# Substitutions in a minibinder against Kaistia MutT

A tyrosine on a short helix, next to a glutamate and close to a loop phenylalanine, is the landmark of this site on the target, DNA mismatch repair protein MutT from Kaistia. The binder is a helical miniprotein of 93 residues. Every structure and every effect on binding described here is computed, not measured.

Target sequence: MSVIRKNKVVLYATWRGKLLVFREPDFPEYGIQVPGGTMEAGETPVEAARREFSEETGLTAPAVMTLLGEREYRYAPPGGPERQHRRWFFHLALEGEFAESWEQMEMHPDSGGPPIRFALSWLDLPLGEALFGELDAMLDSLPALETAS

Starting binder: MRELEKIEDRIDLFLQYRFSPLDNKELKEKFEKFFAQILSVLGDLIKEKYEEFKKEYSGEAKEYDDEFRNKVRELLNEALELIKEKKEEEEKQ

Computed backbone of the complex, before any changes:
Amino acid sequence: MSVIRKNKVVLYATWRGKLLVFREPDFPEYGIQVPGGTMEAGETPVEAARREFSEETGLTAPAVMTLLGEREYRYAPPGGPERQHRRWFFHLALEGEFAESWEQMEMHPDSGGPPIRFALSWLDLPLGEALFGELDAMLDSLPALETAS
Amino acid sequence: MRELEKIEDRIDLFLQYRFSPLDNKELKEKFEKFFAQILSVLGDLIKEKYEEFKKEYSGEAKEYDDEFRNKVRELLNEALELIKEKKEEEEKQ
């Protein structure tokens, strides 16, 4: 039985009680997502979290990232093999000053294809809406948000 | 290898969305835009199948036609198979 397995990181970056999210302007139907992605061969979850955060937001991850836990996410498209994603959820408590919104572009299809555009912004916590693909699965595991700490 | 992982993730995202709220004209437009990303990575590996798909559906997209939607899924799954094969070849190098 064929199954596609991937290890992924999911990043909850918080700032002043807000969650960093993104949308794709070219694919608005995907809704609201959080930074993350597939771990590469040889990466630890921490290494992947740091890399994916930089690539998708343009920001530098803090020195400390807290692992909240792991979840399995499964789906099977019609006619395709089942996908099993092992997701490692991290909390990144951000400090400093950030723009209200900005755009990040994936710079490197070496093949010269069209870039992928990410529109970053902040949503107040607790969220009043679900995230795509159960990406909100561990939001209730965030510590009390330490806006003063 | 990073390009293959990225495009595989993009295909999975597209399939997971399931197209439900789009009519077939909207789906065709979104799919063509998305498939340009697939072609930029896979090139000749998938190009012939995409050209056959375009010929079959070049004229009219019937609203909510299951045949069109199934063909989109079939092509995307073929791309995933090619990605899997290519990743295996690169891991042997």

Each mutant is made from, and compared with, the incumbent, meaning the best design so far.

## 1. F14V

Q: What happens when F14V shrinks a side chain in binder helix 1?

A: Predicted affinity is lower, so the starting design stays. Binder Phe14 only grazes target Tyr30, and the mutant cannot be placed reliably on the target. That slight contact does not explain the loss.

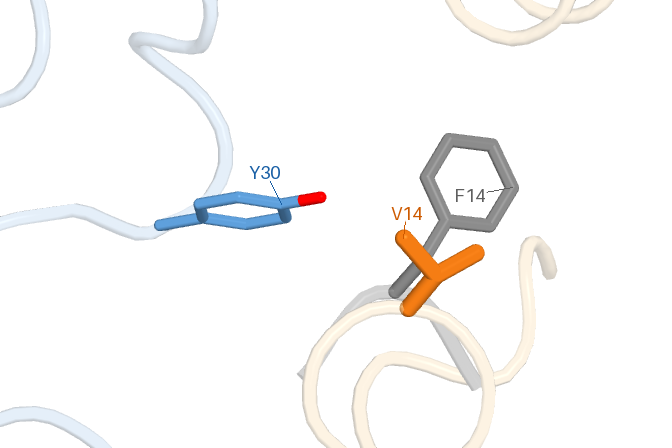
F14V beside target Tyr30, with the old side chain gray, the new one orange and the target blue. Here and below, any dashes link polar atoms that lie close in one sampled model; some don't hold up in repeat predictions, and the text doesn't count them.

## 2. K6Y+R10W+K30H

Q: How does the binder fare with K6Y+R10W+K30H?

A: The set is predicted to be severely damaging and is dropped. In the incumbent, Lys6 and Arg10 on helix 1 form salt bridges with target Glu55 and Glu24 respectively, and Lys30 on helix 2 pairs with target Glu29. The mutant has no dependable bound model. Removing positive charges that face acidic residues is a plausible cause, though no single substitution can be blamed.

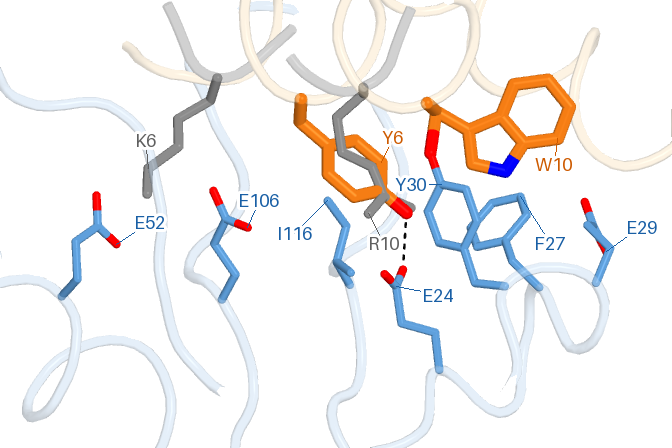
K6Y and R10W, with target residues including Glu24, Glu52, Glu106 and Ile116.

## 3. E8L

Q: What does E8L do in helix 1?

A: Predicted affinity is much lower, and the glutamate is retained. Binder Glu8 rests against target Lys6 and forms a salt bridge with it. Leucine cannot pair with that charge, which may be why the mutant finds no convincing placement.

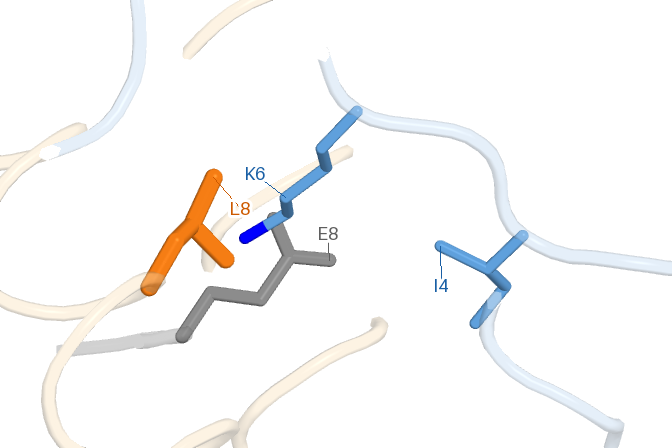
E8L near target Ile4 and Lys6.

## 4. Y17H+F34L

Q: What follows when Y17H+F34L reduces the size of two side chains?

A: The pair is predicted to be advantageous and gives a new incumbent. On helix 1, binder Tyr17 lies against target Glu29, Tyr30 and Phe132, and His17 keeps Glu29 and Tyr30. On helix 2, Leu34 only brushes target Phe27, where Phe34 was well seated. Binder Glu3 also loses its hydrogen bond to the backbone of target Ser111. These reduced contacts do not explain the gain.

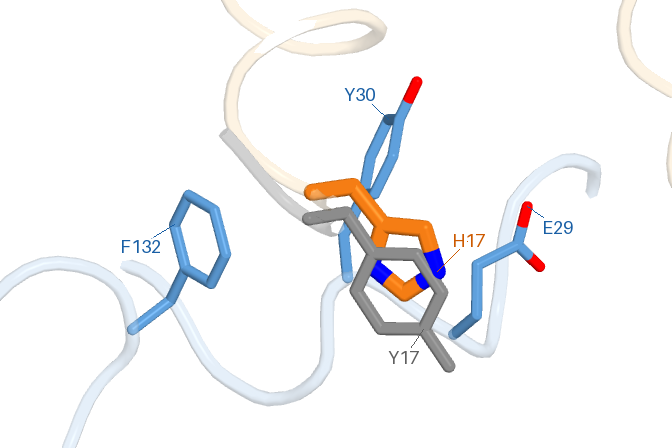
Y17H among target Glu29, Tyr30 and Phe132.

## 5. E3L+Q16E+F31L

Q: How does E3L+Q16E+F31L compare?

A: Predicted affinity is higher, and all three substitutions carry forward. In helix 1, Leu3 removes a negative charge near target Asp110, possibly easing repulsion. Binder Glu16, like the glutamine before it, hydrogen-bonds to target Tyr73 and nestles among Tyr73, Tyr75 and Phe132. Position 31 in helix 2 has no lasting contact either way, and binder Leu13 loses touch with target Phe132. The credit cannot be divided.

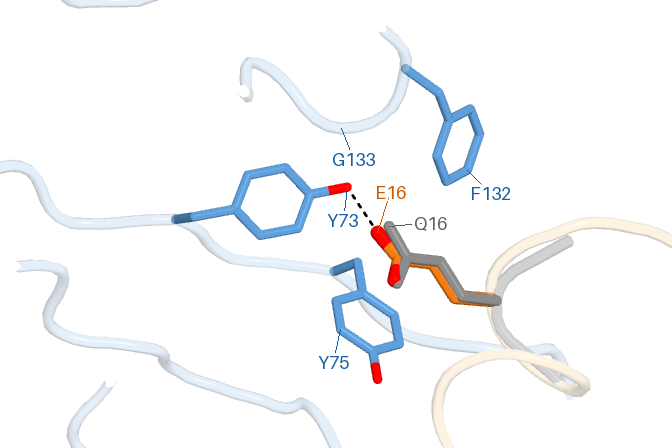
Q16E with target Tyr73, Tyr75, Phe132 and Gly133.

## 6. R2Y+D9E

Q: What is the effect of R2Y+D9E in helix 1?

A: It is predicted to be strongly damaging, so the incumbent stands. Binder Arg2 forms salt bridges with target Glu40 and Glu55, whereas Tyr2 leans on Glu55 and hydrogen-bonds to target Glu106. Binder Asp9 pairs with target Lys6 and Lys8. The longer Glu9 still bonds to target Thr38, but gives up those lysines and approaches target Glu52 and Glu56. Lost charge pairs and new repulsion could both contribute.

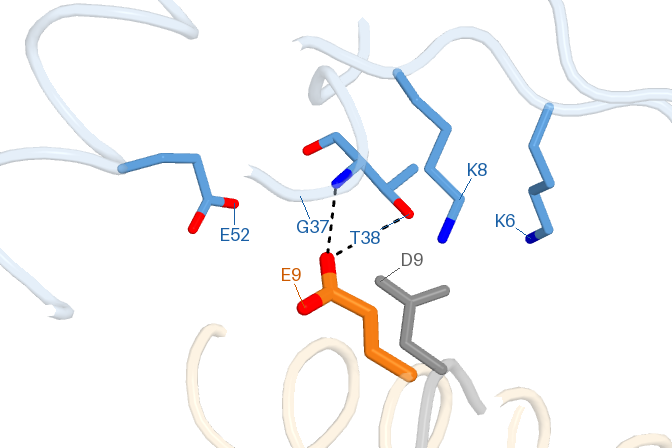
D9E with target Lys6, Lys8, Thr38 and Glu52.

## 7. D12M+Q37M

Q: What comes of introducing methionines with D12M+Q37M?

A: Predicted affinity is far lower, and neither is kept. In helix 1, Met12 trades the aspartate's salt bridge with target Arg83 for packing against target Tyr75, Pro77 and Arg83. In helix 2, position 37 shifts from target Pro114 to Phe27 and Ile116. Binder Arg10 and Phe14 also gain backbone hydrogen bonds with target Tyr30. The added contacts may not repay the lost charge pair.

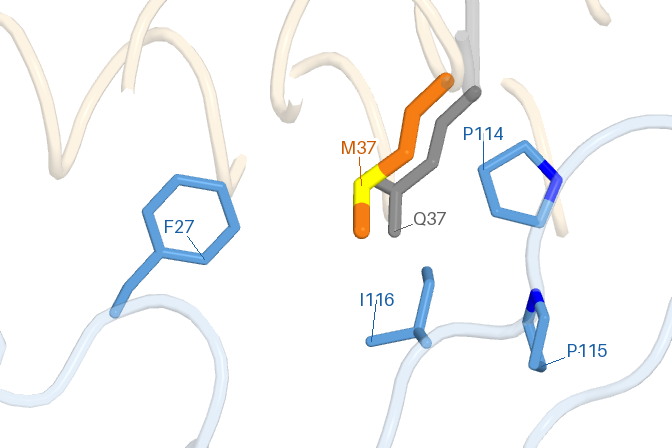
Q37M with target Phe27, Pro114, Pro115 and Ile116.

## 8. P21I

Q: How does P21I, in the loop after helix 1, affect the design?

A: The substitution is predicted to be damaging, so proline stays. Binder Pro21 has no persistent contact in this incumbent, while in the mutant both Ile21 and Arg18 reach target Glu29. The contacts do not account for the loss, but proline's rigidity may help shape the loop.

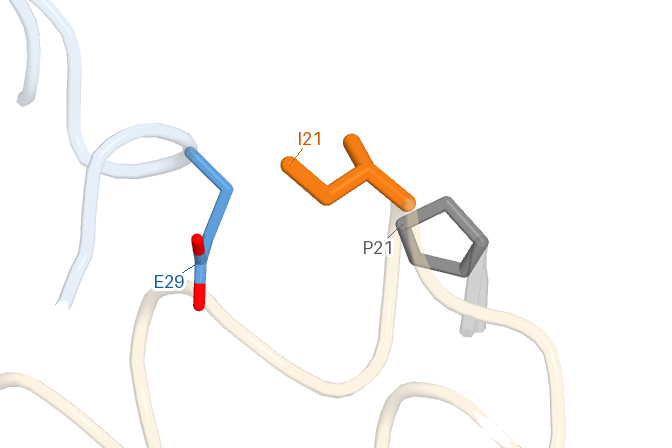
P21I beside target Glu29.

## 9. E16Q+H17Y

Q: What if E16Q+H17Y restores two starting residues in helix 1?

A: Predicted affinity is lower, and the incumbent remains. Binder Gln16 makes the same contacts as Glu16. His17, which in this incumbent touches target Tyr30 and Phe132, becomes a tyrosine touching target Glu29 and Tyr30, while binder Leu13 regains Phe132. The result supports Glu16 and His17 as a pair without separating their roles.

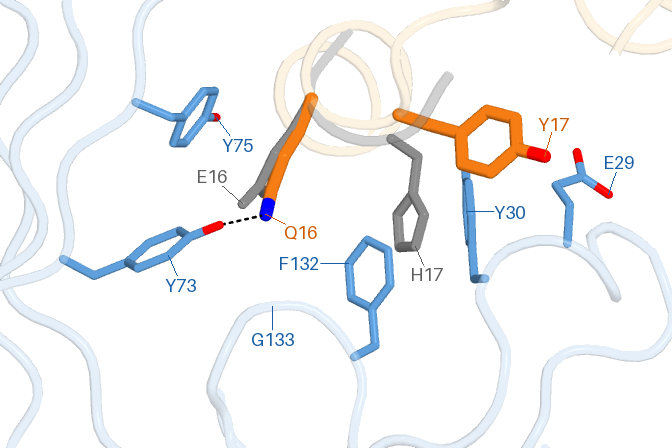
E16Q+H17Y with target Glu29, Tyr30, Tyr73, Tyr75 and Phe132.

## 10. H17F

Q: What does H17F do alone?

A: It is predicted to be tolerated, with about the same affinity, and the incumbent keeps histidine. Like tyrosine, binder Phe17 meets target Glu29 and Tyr30 and leaves Phe132. Binder Leu3 and Ile7 also pick up target Met107. Since this shift of the ring comes with no evident cost, the previous loss may stem from Gln16 or the tyrosine hydroxyl.

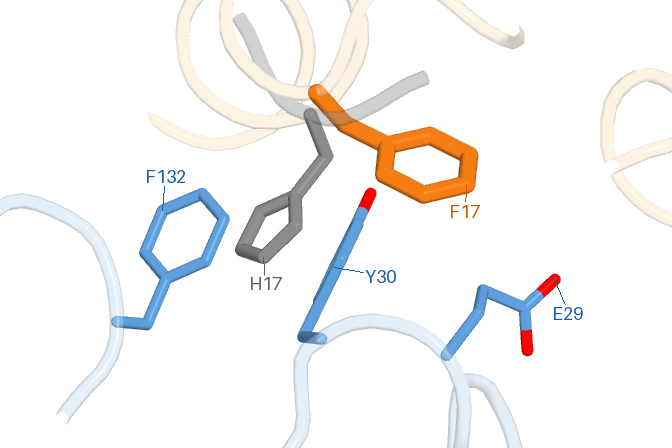
H17F with target Glu29, Tyr30 and Phe132.

## 11. K30R

Q: What results when K30R exchanges one basic residue for another in helix 2?

A: Predicted affinity is much higher, making this mutant the incumbent. Binder Lys30 has a salt bridge with target Glu29 and a hydrogen bond to the backbone of target Asp26. Arg30 gives up that hydrogen bond, keeps the salt bridge and lies along target Phe27, Pro28 and Glu29. Binder Pro21 and Lys33 also settle against target Glu29 and Asp26 respectively. Arginine's long side chain and flat guanidinium group probably suit a patch offering both rings and negative charge.

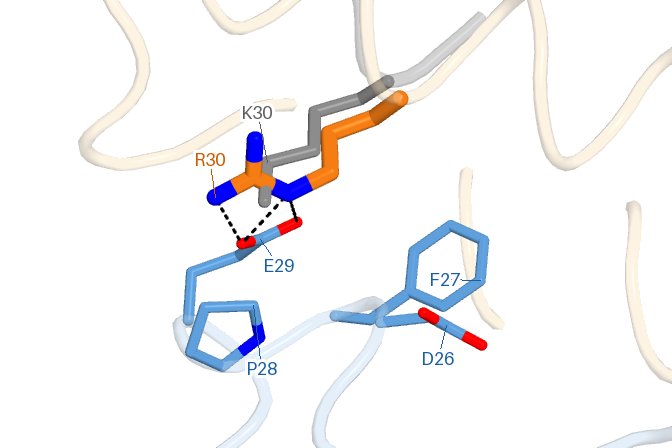
K30R with target Asp26, Phe27, Pro28 and Glu29.

## 12. R2I+F14L+H17F

Q: How does helix 1 respond to R2I+F14L+H17F?

A: The combination is predicted to be heavily damaging and is discarded. Binder Ile2 still touches target Glu40 but cannot form arginine's salt bridges. Binder Phe14 now rests on target Phe27, whereas Leu14 merely skims target Tyr30. Binder Phe17 keeps histidine's partners and adds target Glu29, while binder Arg30 loses target Pro28. Because H17F alone is tolerated in the earlier incumbent, positions 2 and 14 are the likelier causes.

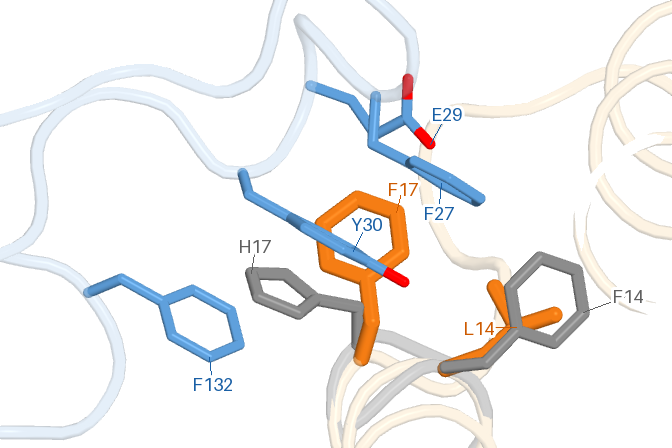
H17F and F14L with target Phe27, Glu29, Tyr30 and Phe132.

## 13. F19E+S20N

Q: What does F19E+S20N do in the loop after helix 1?

A: Predicted affinity is lower, so the loop is left as it is. Binder position 19 makes no consistent contact with either side chain. Asn20 presses on target Glu29, which Ser20 hardly reaches, but binder Pro21 loses that same partner. This exchange offers no clear explanation.

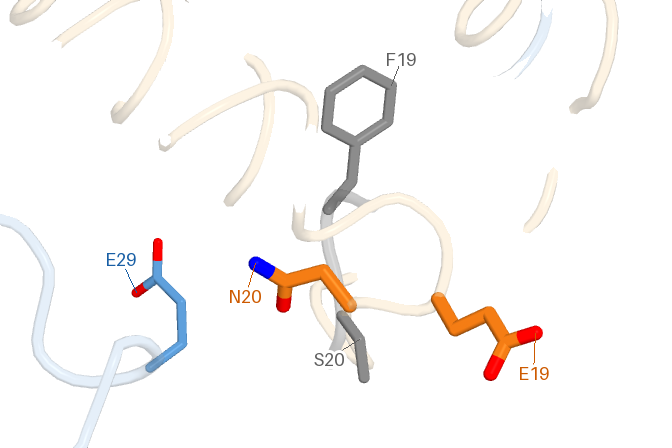
S20N and F19E with target Glu29.

## 14. R30H

Q: What happens when R30H puts an imidazole ring in helix 2?

A: Histidine is predicted to be very damaging here, and arginine stays. Binder His30 touches target Phe27, Glu29 and Tyr30 and hydrogen-bonds to Glu29 and Tyr30, but lacks arginine's salt bridge and its contact with target Pro28. Despite some gains elsewhere, binder Phe14, Leu15 and His17 lose target Phe27, Pro77 and Tyr30 respectively. A short, mostly neutral side chain seems a poor match for this patch.

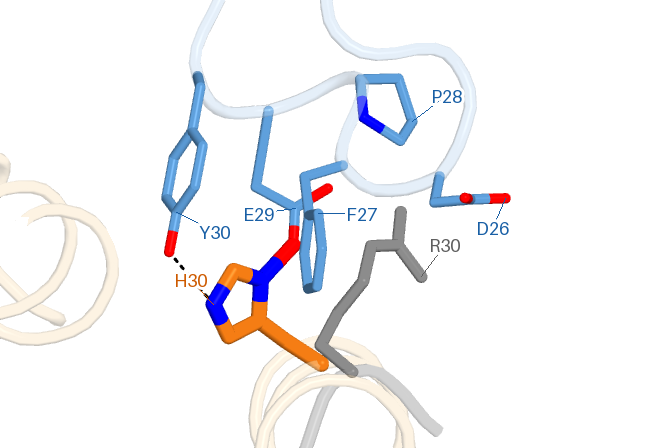
R30H with target Asp26, Phe27, Pro28, Glu29 and Tyr30.

## 15. E5Q+E26K

Q: What is the outcome of replacing two glutamates with E5Q+E26K?

A: Predicted affinity is lower, and the incumbent is unchanged. In helix 1, Gln5 stays against target Thr38 but loses the glutamate's salt bridge with target Lys6, which gains binder Asp12 as a partner. Position 26 in helix 2 has no stable contact before or after. The lost bridge is a reasonable suspect, although it is not tested alone.

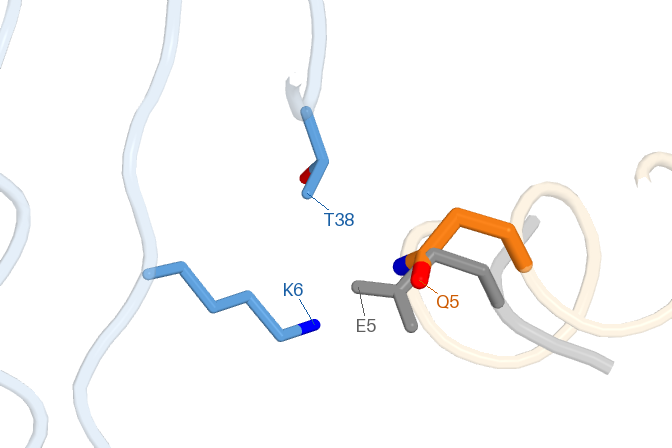
E5Q with target Lys6 and Thr38.

## What this target wants from a binder

The best design is mutant 11, which carries E3L+Q16E+Y17H+K30R+F31L+F34L and has far higher predicted affinity than the start.

Final binder: MRLLEKIEDRIDLFLEHRFSPLDNKELKERLEKLFAQILSVLGDLIKEKYEEFKKEYSGEAKEYDDEFRNKVRELLNEALELIKEKKEEEEKQ

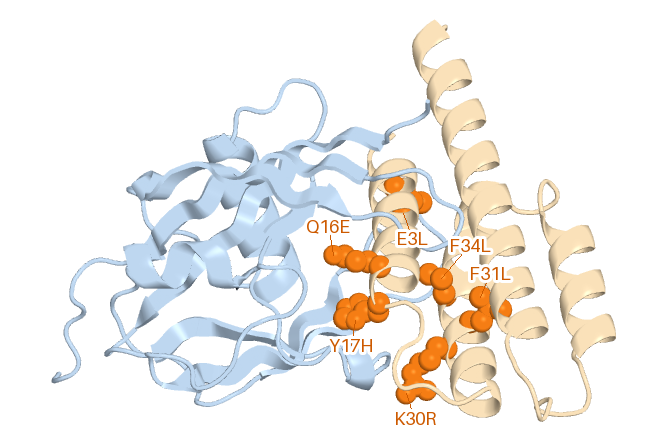
The final complex, with the target pale blue, the binder pale orange and side chains that differ from the start as orange spheres.

The predictions most clearly favor arginine at binder position 30, where it pairs with target Glu29 and covers target Phe27 and Pro28. Both lysine and histidine fall well short of it.

Along helix 1, they favor complementary charges. Basic Arg2, Lys6 and Arg10 face target glutamates, while acidic Glu5, Glu8, Asp9 and Asp12 face the patch formed by target Lys6, Lys8 and Arg83. Of these binder residues only Glu8 is tested alone, so the case for the others rests on combined substitutions.

Against the target's aromatic residues, the predictions favor Phe14, Glu16 and either histidine or phenylalanine at binder position 17, with Pro21 kept in the following loop. They argue against trading salt bridges for hydrophobic or neutral side chains, and against judging a substitution by the contacts it adds, since several mutants gain contacts and still lose predicted affinity.